Student: The target is a glutaredoxin domain-containing protein from Candidatus Moranbacteria.

Target sequence: MNKKMNKYFLTAVFLGFGLILSGCGQPSGDVDKNAKIIFFYGQECPHCKIVEKYIEDNKIAEKVNFAQGEVYHNKTNSALLAEKAGKCGIDTKAIGVPFLWENDKCYVGQEEVIQFFKDKTK

Starting minibinder: SRRRLRRLLARYYWLQAQRYHAAFAEYLERQPGLSPEEKFERRMAFARLIDREMRRKLEALTA

Backbone model:
């Protein structure tokens, strides 16, 4: 076994972890539950990436005030998604992302969410 | 052509992910003793894993 190479490799890994101790926050924060427009998404969600690209390419954030809530890694946001979807009468087994909430209206899936933003920015 | 094959594989991956999501939702509905909250949490955890794998496969098509 290469003792010097493995030892230096292991030492570098541990030193890296020591510097990360101060960064124990979540990658995405809790969304403002009182926001009038909330876009719910998952980091790994490919359909959400299509919506995010539309938002970026069309500068939607400069035109529409909306909050964004990541739900695959934030359980508070995931619970809020379920709450908002329930108010729209959406079956628990049909709840998913991408999803948009506006004042008791729900938009489900990439096509409906993109159409919402198109309508808001006419 | 290679571009056409990549498009067919991407469509196949999208369809398979949809089938896995639906099958897991149906499986959870048949499980006794799970609350609606537990079913939702498990479905979201599964969705994350399937989406991560599908994204990895889609990205590999453009490498």
């Amino acid at each position: 076994m290469n003792k010097k190479m493995n030892k230096y490799f292991l030492t570098a890994v541990f030193l890296g972890f020591g510097l990360i101790l101060s960064g124990c926050g979540q990658p995405s924060g809790d969304v403002d539950k009182n926001a009038k427009i909330i876009f719910f998404y998952g980091q790994e969600c490919p359909h959400c990436k299509i919506v995010e690209k539309y938002i970026e390419d069309n500068k939607i954030a400069e035109k529409v005030n909306f909050a964004q809530g990541e739900v695959y890694h934030n359980k508070t946001n995931s619970a809020l998604l379920a709450e908002k979807a329930g108010k729209c009468g959406i079956d628990t087994k049909a709840i998913g992302v991408p999803f948009l909430w506006e004042n008791d209206k729900c938009y489900v899936g990439q096509e409906e969410v993109i159409q919402f933003f198109k309508d808001k920015t006419k | 052509s290679r571009r056409r094959l990549r498009r067919l594989l991407a469509r196949y991956y999208w369809l398979q992910a949809q089938r896995y999501h639906a099958a897991f939702a149906e499986y959870l509905e048949r499980q006794p003793g799970l609350s609606p909250e537990e079913k939702f949490e498990r479905r979201m955890a599964f969705a994350r894993l399937i989406d991560r794998e599908m994204r990895r496969k889609l990205e590999a098509l453009t490498a």

Tutor: All structures and binding effects here are model predictions, so experiments might show something different.

Student: Which better describes the binder's F40M variant: stronger or weaker than the starting sequence?

Tutor: Neither; predicted binding is equivalent. Phe40, in the binder's second helix, rests against the target's Ser78, Ala82 and Ile95. Methionine keeps those contacts and adds Leu81, while binder Glu41 reaches target Lys75. Either large hydrophobic side chain seems to suit this patch. Phe40 stays.

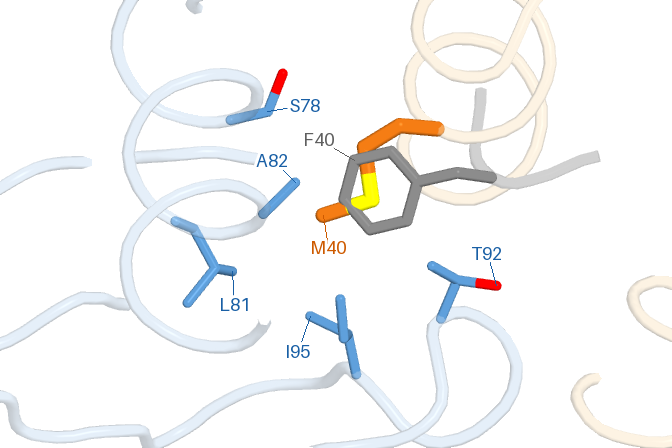
F40M near target Ser78, Leu81, Ala82 and Ile95, with the old side chain gray, the new one orange and target residues blue. These views use one predicted model apiece and draw its polar contacts as dashes; some don't hold up in repeat predictions, and the text doesn't count them.

Student: Does R52A damage binding?

Tutor: It doesn't; predicted binding improves. Arginine and alanine at this second-helix position both touch the target's Glu44, so their contacts don't explain the gain. This variant becomes the parent sequence, on which further mutations are made.

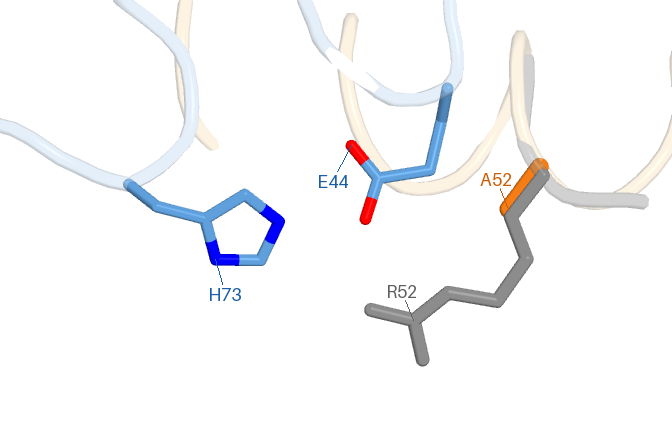
R52A beside target Glu44 and His73.

Student: Suppose R43W is introduced. What happens?

Tutor: Binding would probably weaken sharply. Arg43, in the binder's second helix, hydrogen-bonds to the backbone of target Thr92 and Ile95 and lies against Lys93. With tryptophan, no reliable binding arrangement emerges. A rigid ring probably cannot replace arginine's long reach and multiple hydrogen-bond donors.

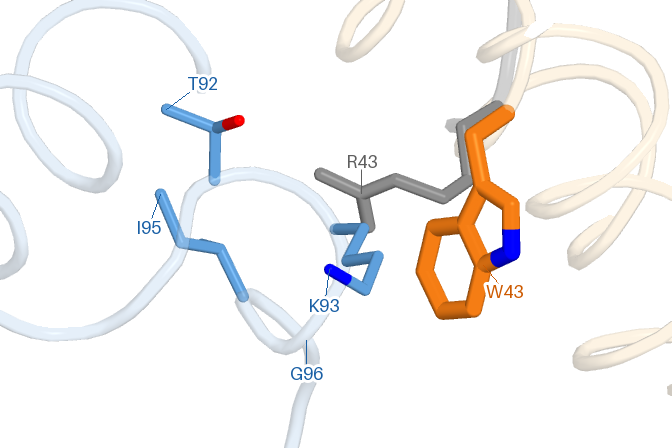
R43W overlaid on the parent's pose, with target Thr92, Lys93 and Ile95.

Student: With W14Q, would you call the binder stronger or weaker?

Tutor: Neither; it is predicted to be comparable. Trp14, in the first helix, leans on the target's His47 and Ile50, whereas glutamine makes no consistent contact. That packing apparently contributes little. The parent sequence is unchanged.

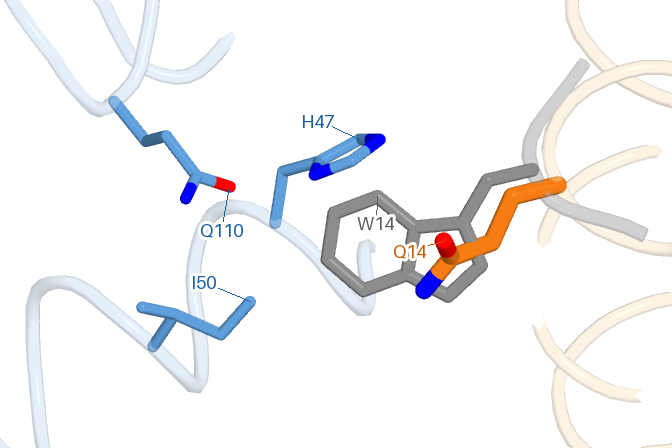
W14Q near target His47, Ile50 and Gln110.

Student: Is R43A a stronger binder than the parent sequence, or a weaker one?

Tutor: A weaker one, by prediction. Alanine gives up the backbone hydrogen bonds to target Thr92 and Ile95 and the contact with Lys93. Binder Met54 also loses touch with target Pro46. Since both a small and a bulky replacement do worse, arginine's own interactions probably matter.

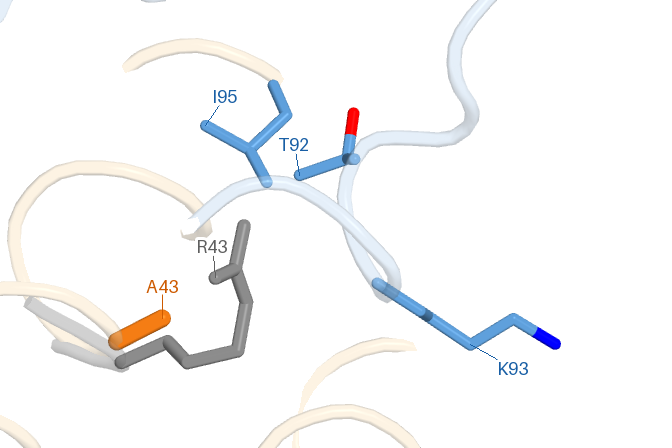
R43A with target Thr92, Lys93 and Ile95.

Student: Assess whether R48K harms binding.

Tutor: It doesn't; predicted binding is stable. Arg48, in the second helix, sits against the target's Glu44, Tyr72 and His73 and forms a salt bridge with Glu44. Lysine keeps the packing without the bridge, suggesting the bridge is dispensable. Arg48 stays.

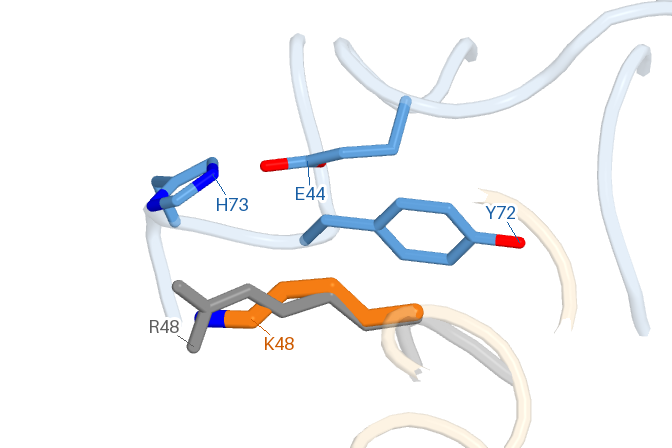
R48K among target Glu44, Tyr72 and His73.

Student: What would R43L+A52V+R55Y do?

Tutor: It would likely weaken binding greatly, with no dependable placement on the target. Leucine cannot make Arg43's side-chain hydrogen bonds. Binder Ala52 and Arg55 both contact target Glu44 in the parent, and Arg55 also hydrogen-bonds to the target's Gln43 backbone. Losing Arg43 is a plausible cause, but these mutations aren't separated.

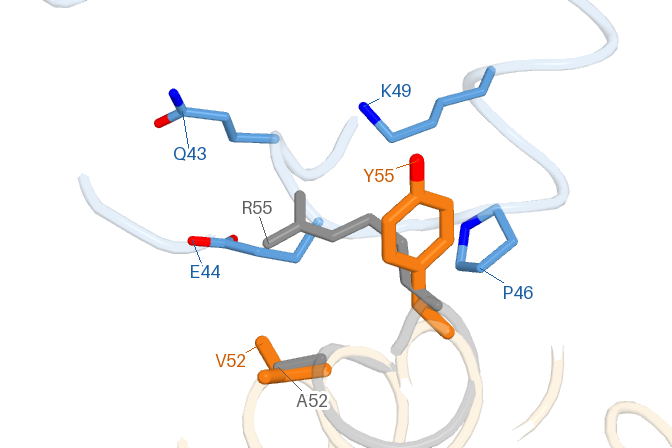
R55Y and A52V near target Gln43, Glu44, Pro46 and Lys49.

Student: If E29L is made, is the result stronger or weaker?

Tutor: Weaker, the model predicts. Glu29, in the first helix, lies against the target's Lys93. Leucine still touches it but carries no charge, so the loss may be electrostatic attraction to that lysine.

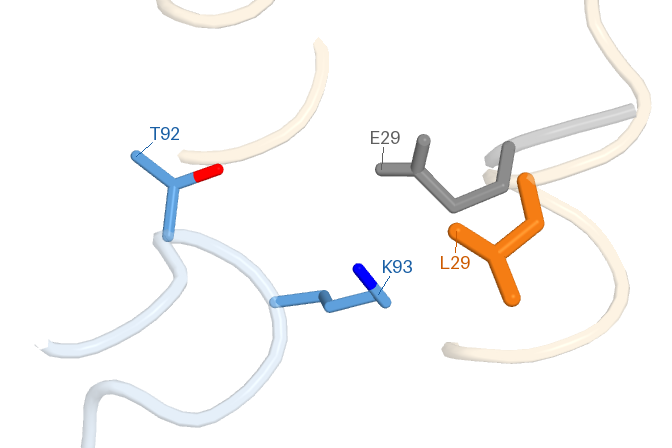
E29L beside target Thr92 and Lys93.

Student: Which describes E29K, stronger or weaker?

Tutor: Much weaker, as predicted. The new lysine also contacts target Lys93, putting positive charges together. Negative does best here, neutral worse and positive worst, which supports the electrostatic reading. Glu29 stays.

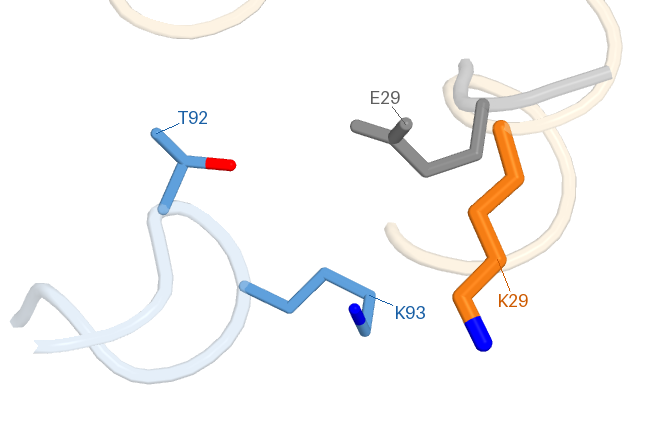
E29K beside target Thr92 and Lys93.

Student: Does W14H hurt binding?

Tutor: No, computed binding improves. Histidine gives up tryptophan's contact with target Ile50, but still packs against His47 and adds a hydrogen bond to it. A compact polar ring may place that bond where flexible glutamine does not. His14 joins the parent sequence.

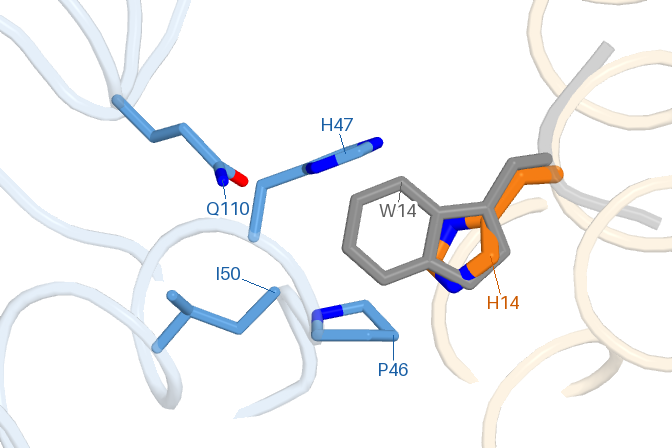
W14H near target Pro46, His47 and Ile50.

Student: Suppose R48K goes into this new parent sequence. What happens?

Tutor: Probably little change at all. Both side chains nestle against target Glu44, Tyr72 and His73, so either long, positive residue seems adequate. Arginine is retained.

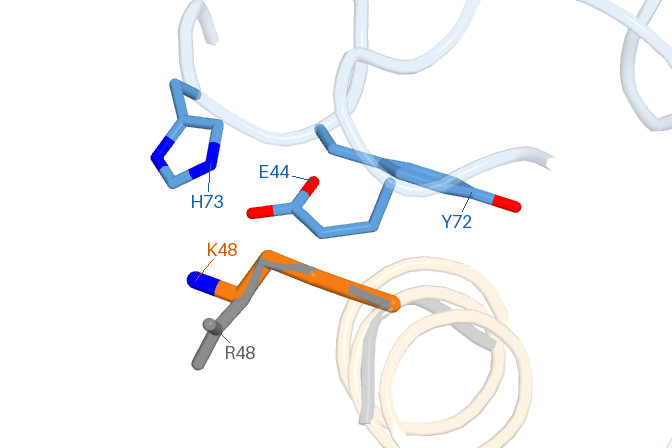
R48K with target Glu44, Tyr72 and His73.

Student: Would you call A25P+F40S+R48Y stronger or weaker?

Tutor: Far weaker in the prediction, with no convincing complex. Binder Ala25 only grazes target Lys93, but proline could disrupt the first helix. Serine removes Phe40's hydrophobic bulk from target Ser78, Ala82 and Ile95, and tyrosine removes Arg48's charge beside target Glu44. Any of these could contribute.

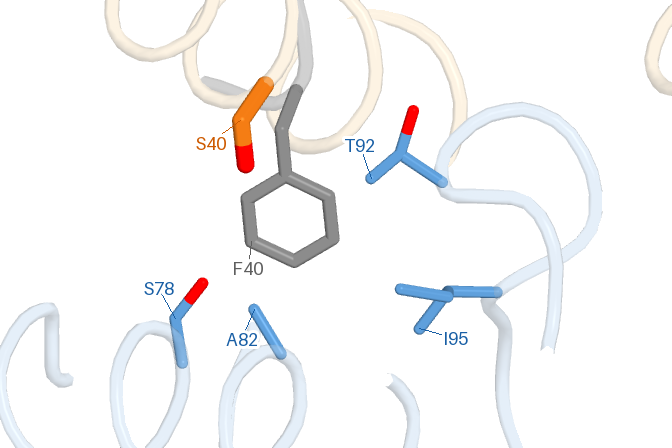
F40S overlaid on the parent's pose, with target Ser78, Ala82 and Ile95.

Student: Is H14Y+A25L+R48K stronger or weaker than the parent sequence?

Tutor: Predicted binding is weaker. Tyr14 touches target His47 but loses the hydrogen bond. Leu25 makes fuller contact with target Lys93, and Lys48 keeps its neighbors and gains a hydrogen bond to target His73. Since R48K alone changes little, suspicion falls on the other two mutations, without singling out either.

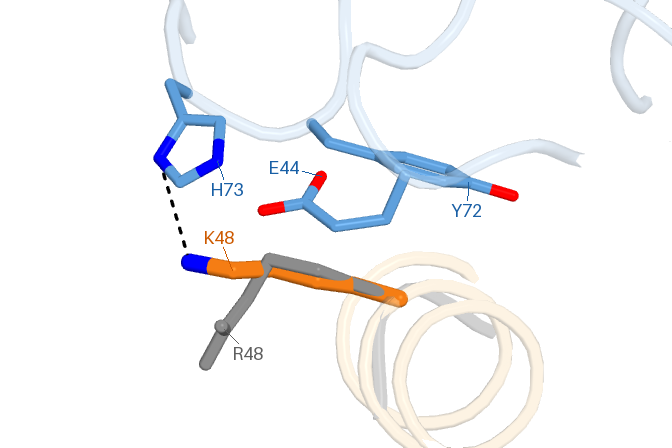
R48K, from the combined variant, with target Glu44, Tyr72 and His73.

Student: Assess whether F40M+D51E+R55E damages binding.

Tutor: It does; predicted binding suffers badly, and no trustworthy arrangement is found. Asp51, in the second helix, fits against target Glu44, Cys45, Pro46 and Tyr72, and hydrogen-bonds to Tyr72. Lengthening it may spoil that fit, while R55E puts a negative charge near target Glu44. F40M alone is tolerated in the starting sequence, making it a less likely cause.

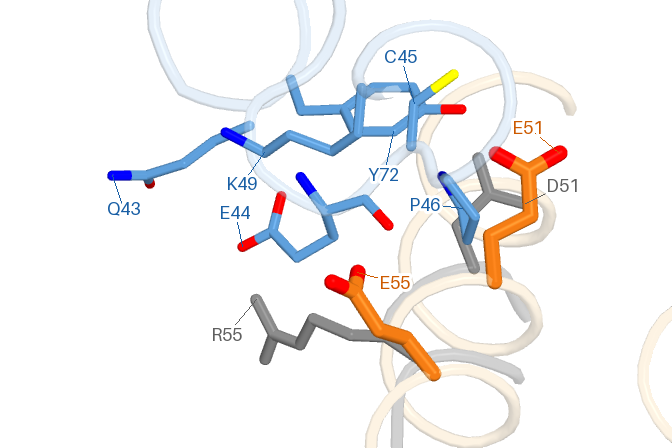
D51E and R55E overlaid on the parent's pose, with target Glu44, Cys45, Pro46, Lys49 and Tyr72.

Student: What would happen with D51E alone?

Tutor: Binding would probably weaken drastically. The binder settles in a different position, where Glu51 only brushes target Ala79, Ala82 and Glu83, and the bond to Tyr72 is gone. The charge is the same, so side-chain length and geometry seem decisive.

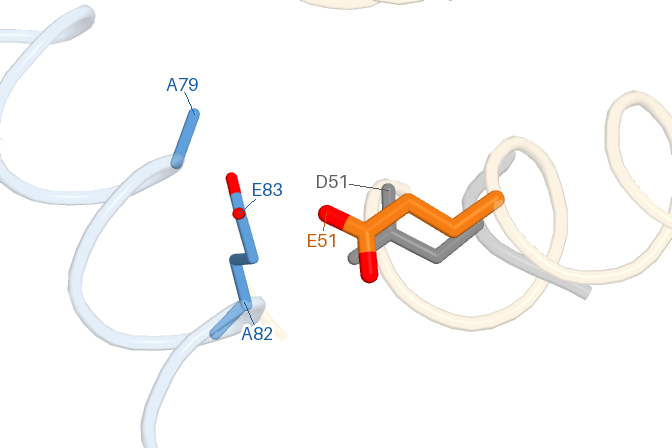
D51E with the parent overlaid on the variant's pose, near target Ala79, Ala82 and Glu83.

Student: If P36E+M54S+R55L is made, is the binder stronger or weaker?

Tutor: Stronger, according to the model. All three sit in the second helix. Pro36 has no lasting target contact, whereas Glu36 hydrogen-bonds to target Thr92. Ser54 keeps only a glancing version of methionine's contact with target Pro46. Leu55 retains arginine's contact with target Glu44 and adds Pro46 and Lys49, offering nonpolar packing without a positive charge near that lysine. No single mutation can be credited, and all three enter the parent sequence.

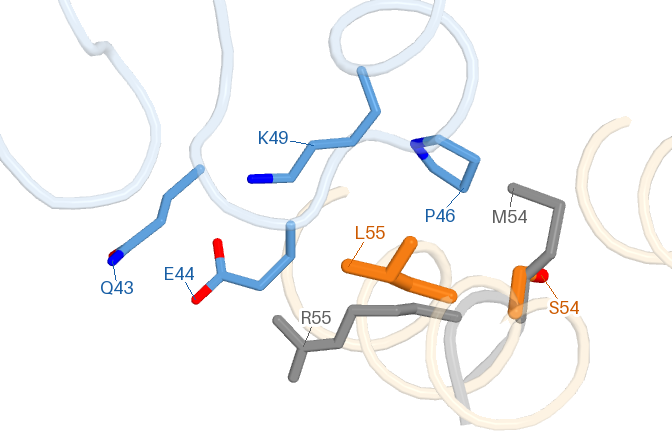
R55L and M54S near target Glu44, Pro46 and Lys49.

Student: Which better describes D51L, stronger or weaker?

Tutor: Far weaker, by prediction. The binder docks differently, with Leu51 against target Gly86 instead of Glu44, Cys45, Pro46 and Tyr72. Leucine resembles aspartate in shape but cannot hydrogen-bond to Tyr72, suggesting that polarity matters as well as length.

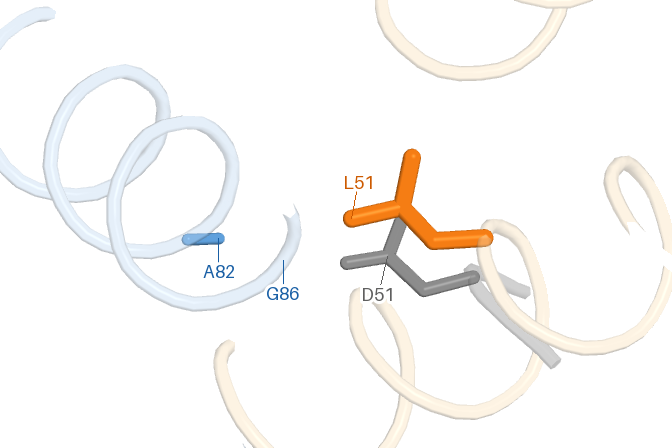
D51L with the parent overlaid on the variant's pose, near target Ala82 and Gly86.

Student: Does D51I damage binding?

Tutor: It does, severely, in the prediction, and the binder finds no clear placement. Branched, nonpolar isoleucine also lacks a group to bond with target Tyr72. Asp51 stays.

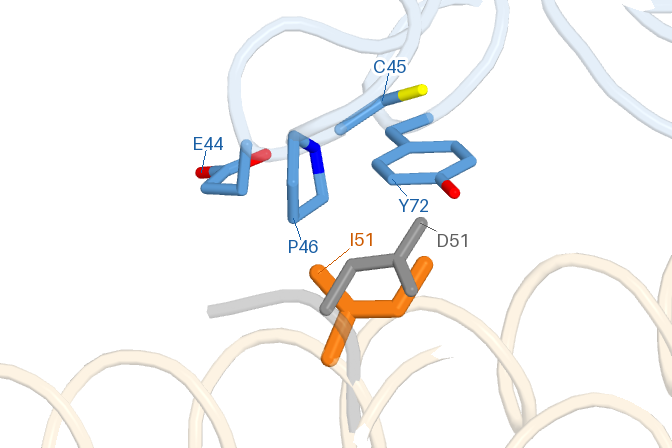
D51I with target Glu44, Cys45, Pro46 and Tyr72.

Student: Suppose A52R is introduced. What happens?

Tutor: Probably very little. Both residues touch target Glu44, and Ala52 is kept. Restoring arginine doesn't undo the earlier predicted gain, so alanine's advantage may depend on the surrounding sequence.

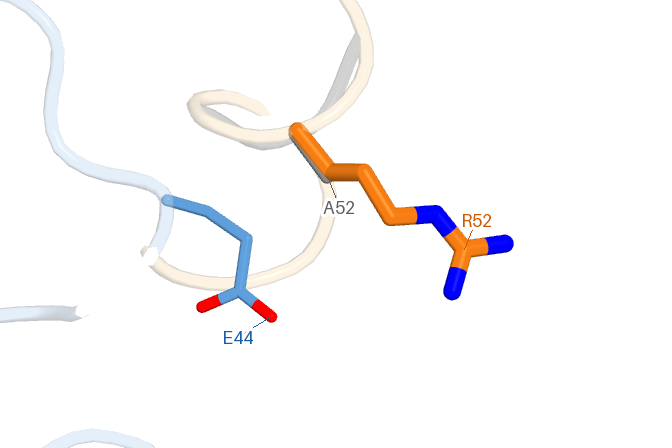
A52R beside target Glu44.

Student: Which design is best overall?

Tutor: The one carrying W14H+P36E+R52A+M54S+R55L, which is predicted to bind far better than the starting design, with a confidently modelled interface.

Its sequence: SRRRLRRLLARYYHLQAQRYHAAFAEYLERQPGLSEEEKFERRMAFARLIDAESLRKLEALTA

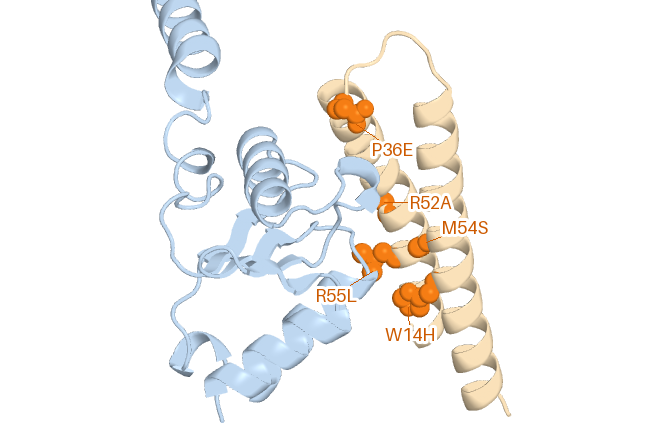
The final complex, with the target pale blue, the binder pale orange and side chains that differ from the start as orange spheres.

Student: What does this target want from a binder?

Tutor: The predictions favor three polar anchors: Asp51 hydrogen-bonding to target Tyr72, Arg43 reaching the target backbone at Thr92, and a negative Glu29 beside target Lys93. They also favor His14, which hydrogen-bonds to target His47.

Around these, a large hydrophobic residue at binder position 40 covers target Ala82 and Ile95, and either arginine or lysine serves at 48. Binder Met44 and Ala47 pack against target Tyr72, and Leu58 against target Pro46, though their importance is untested. Glu36, Ser54 and Leu55 are favored as a group, and alanine is enough at 52.

The predictions argue against lengthening Asp51 or making it nonpolar, replacing Arg43 with a small or bulky hydrophobic residue, and removing or, worse, reversing the negative charge at 29.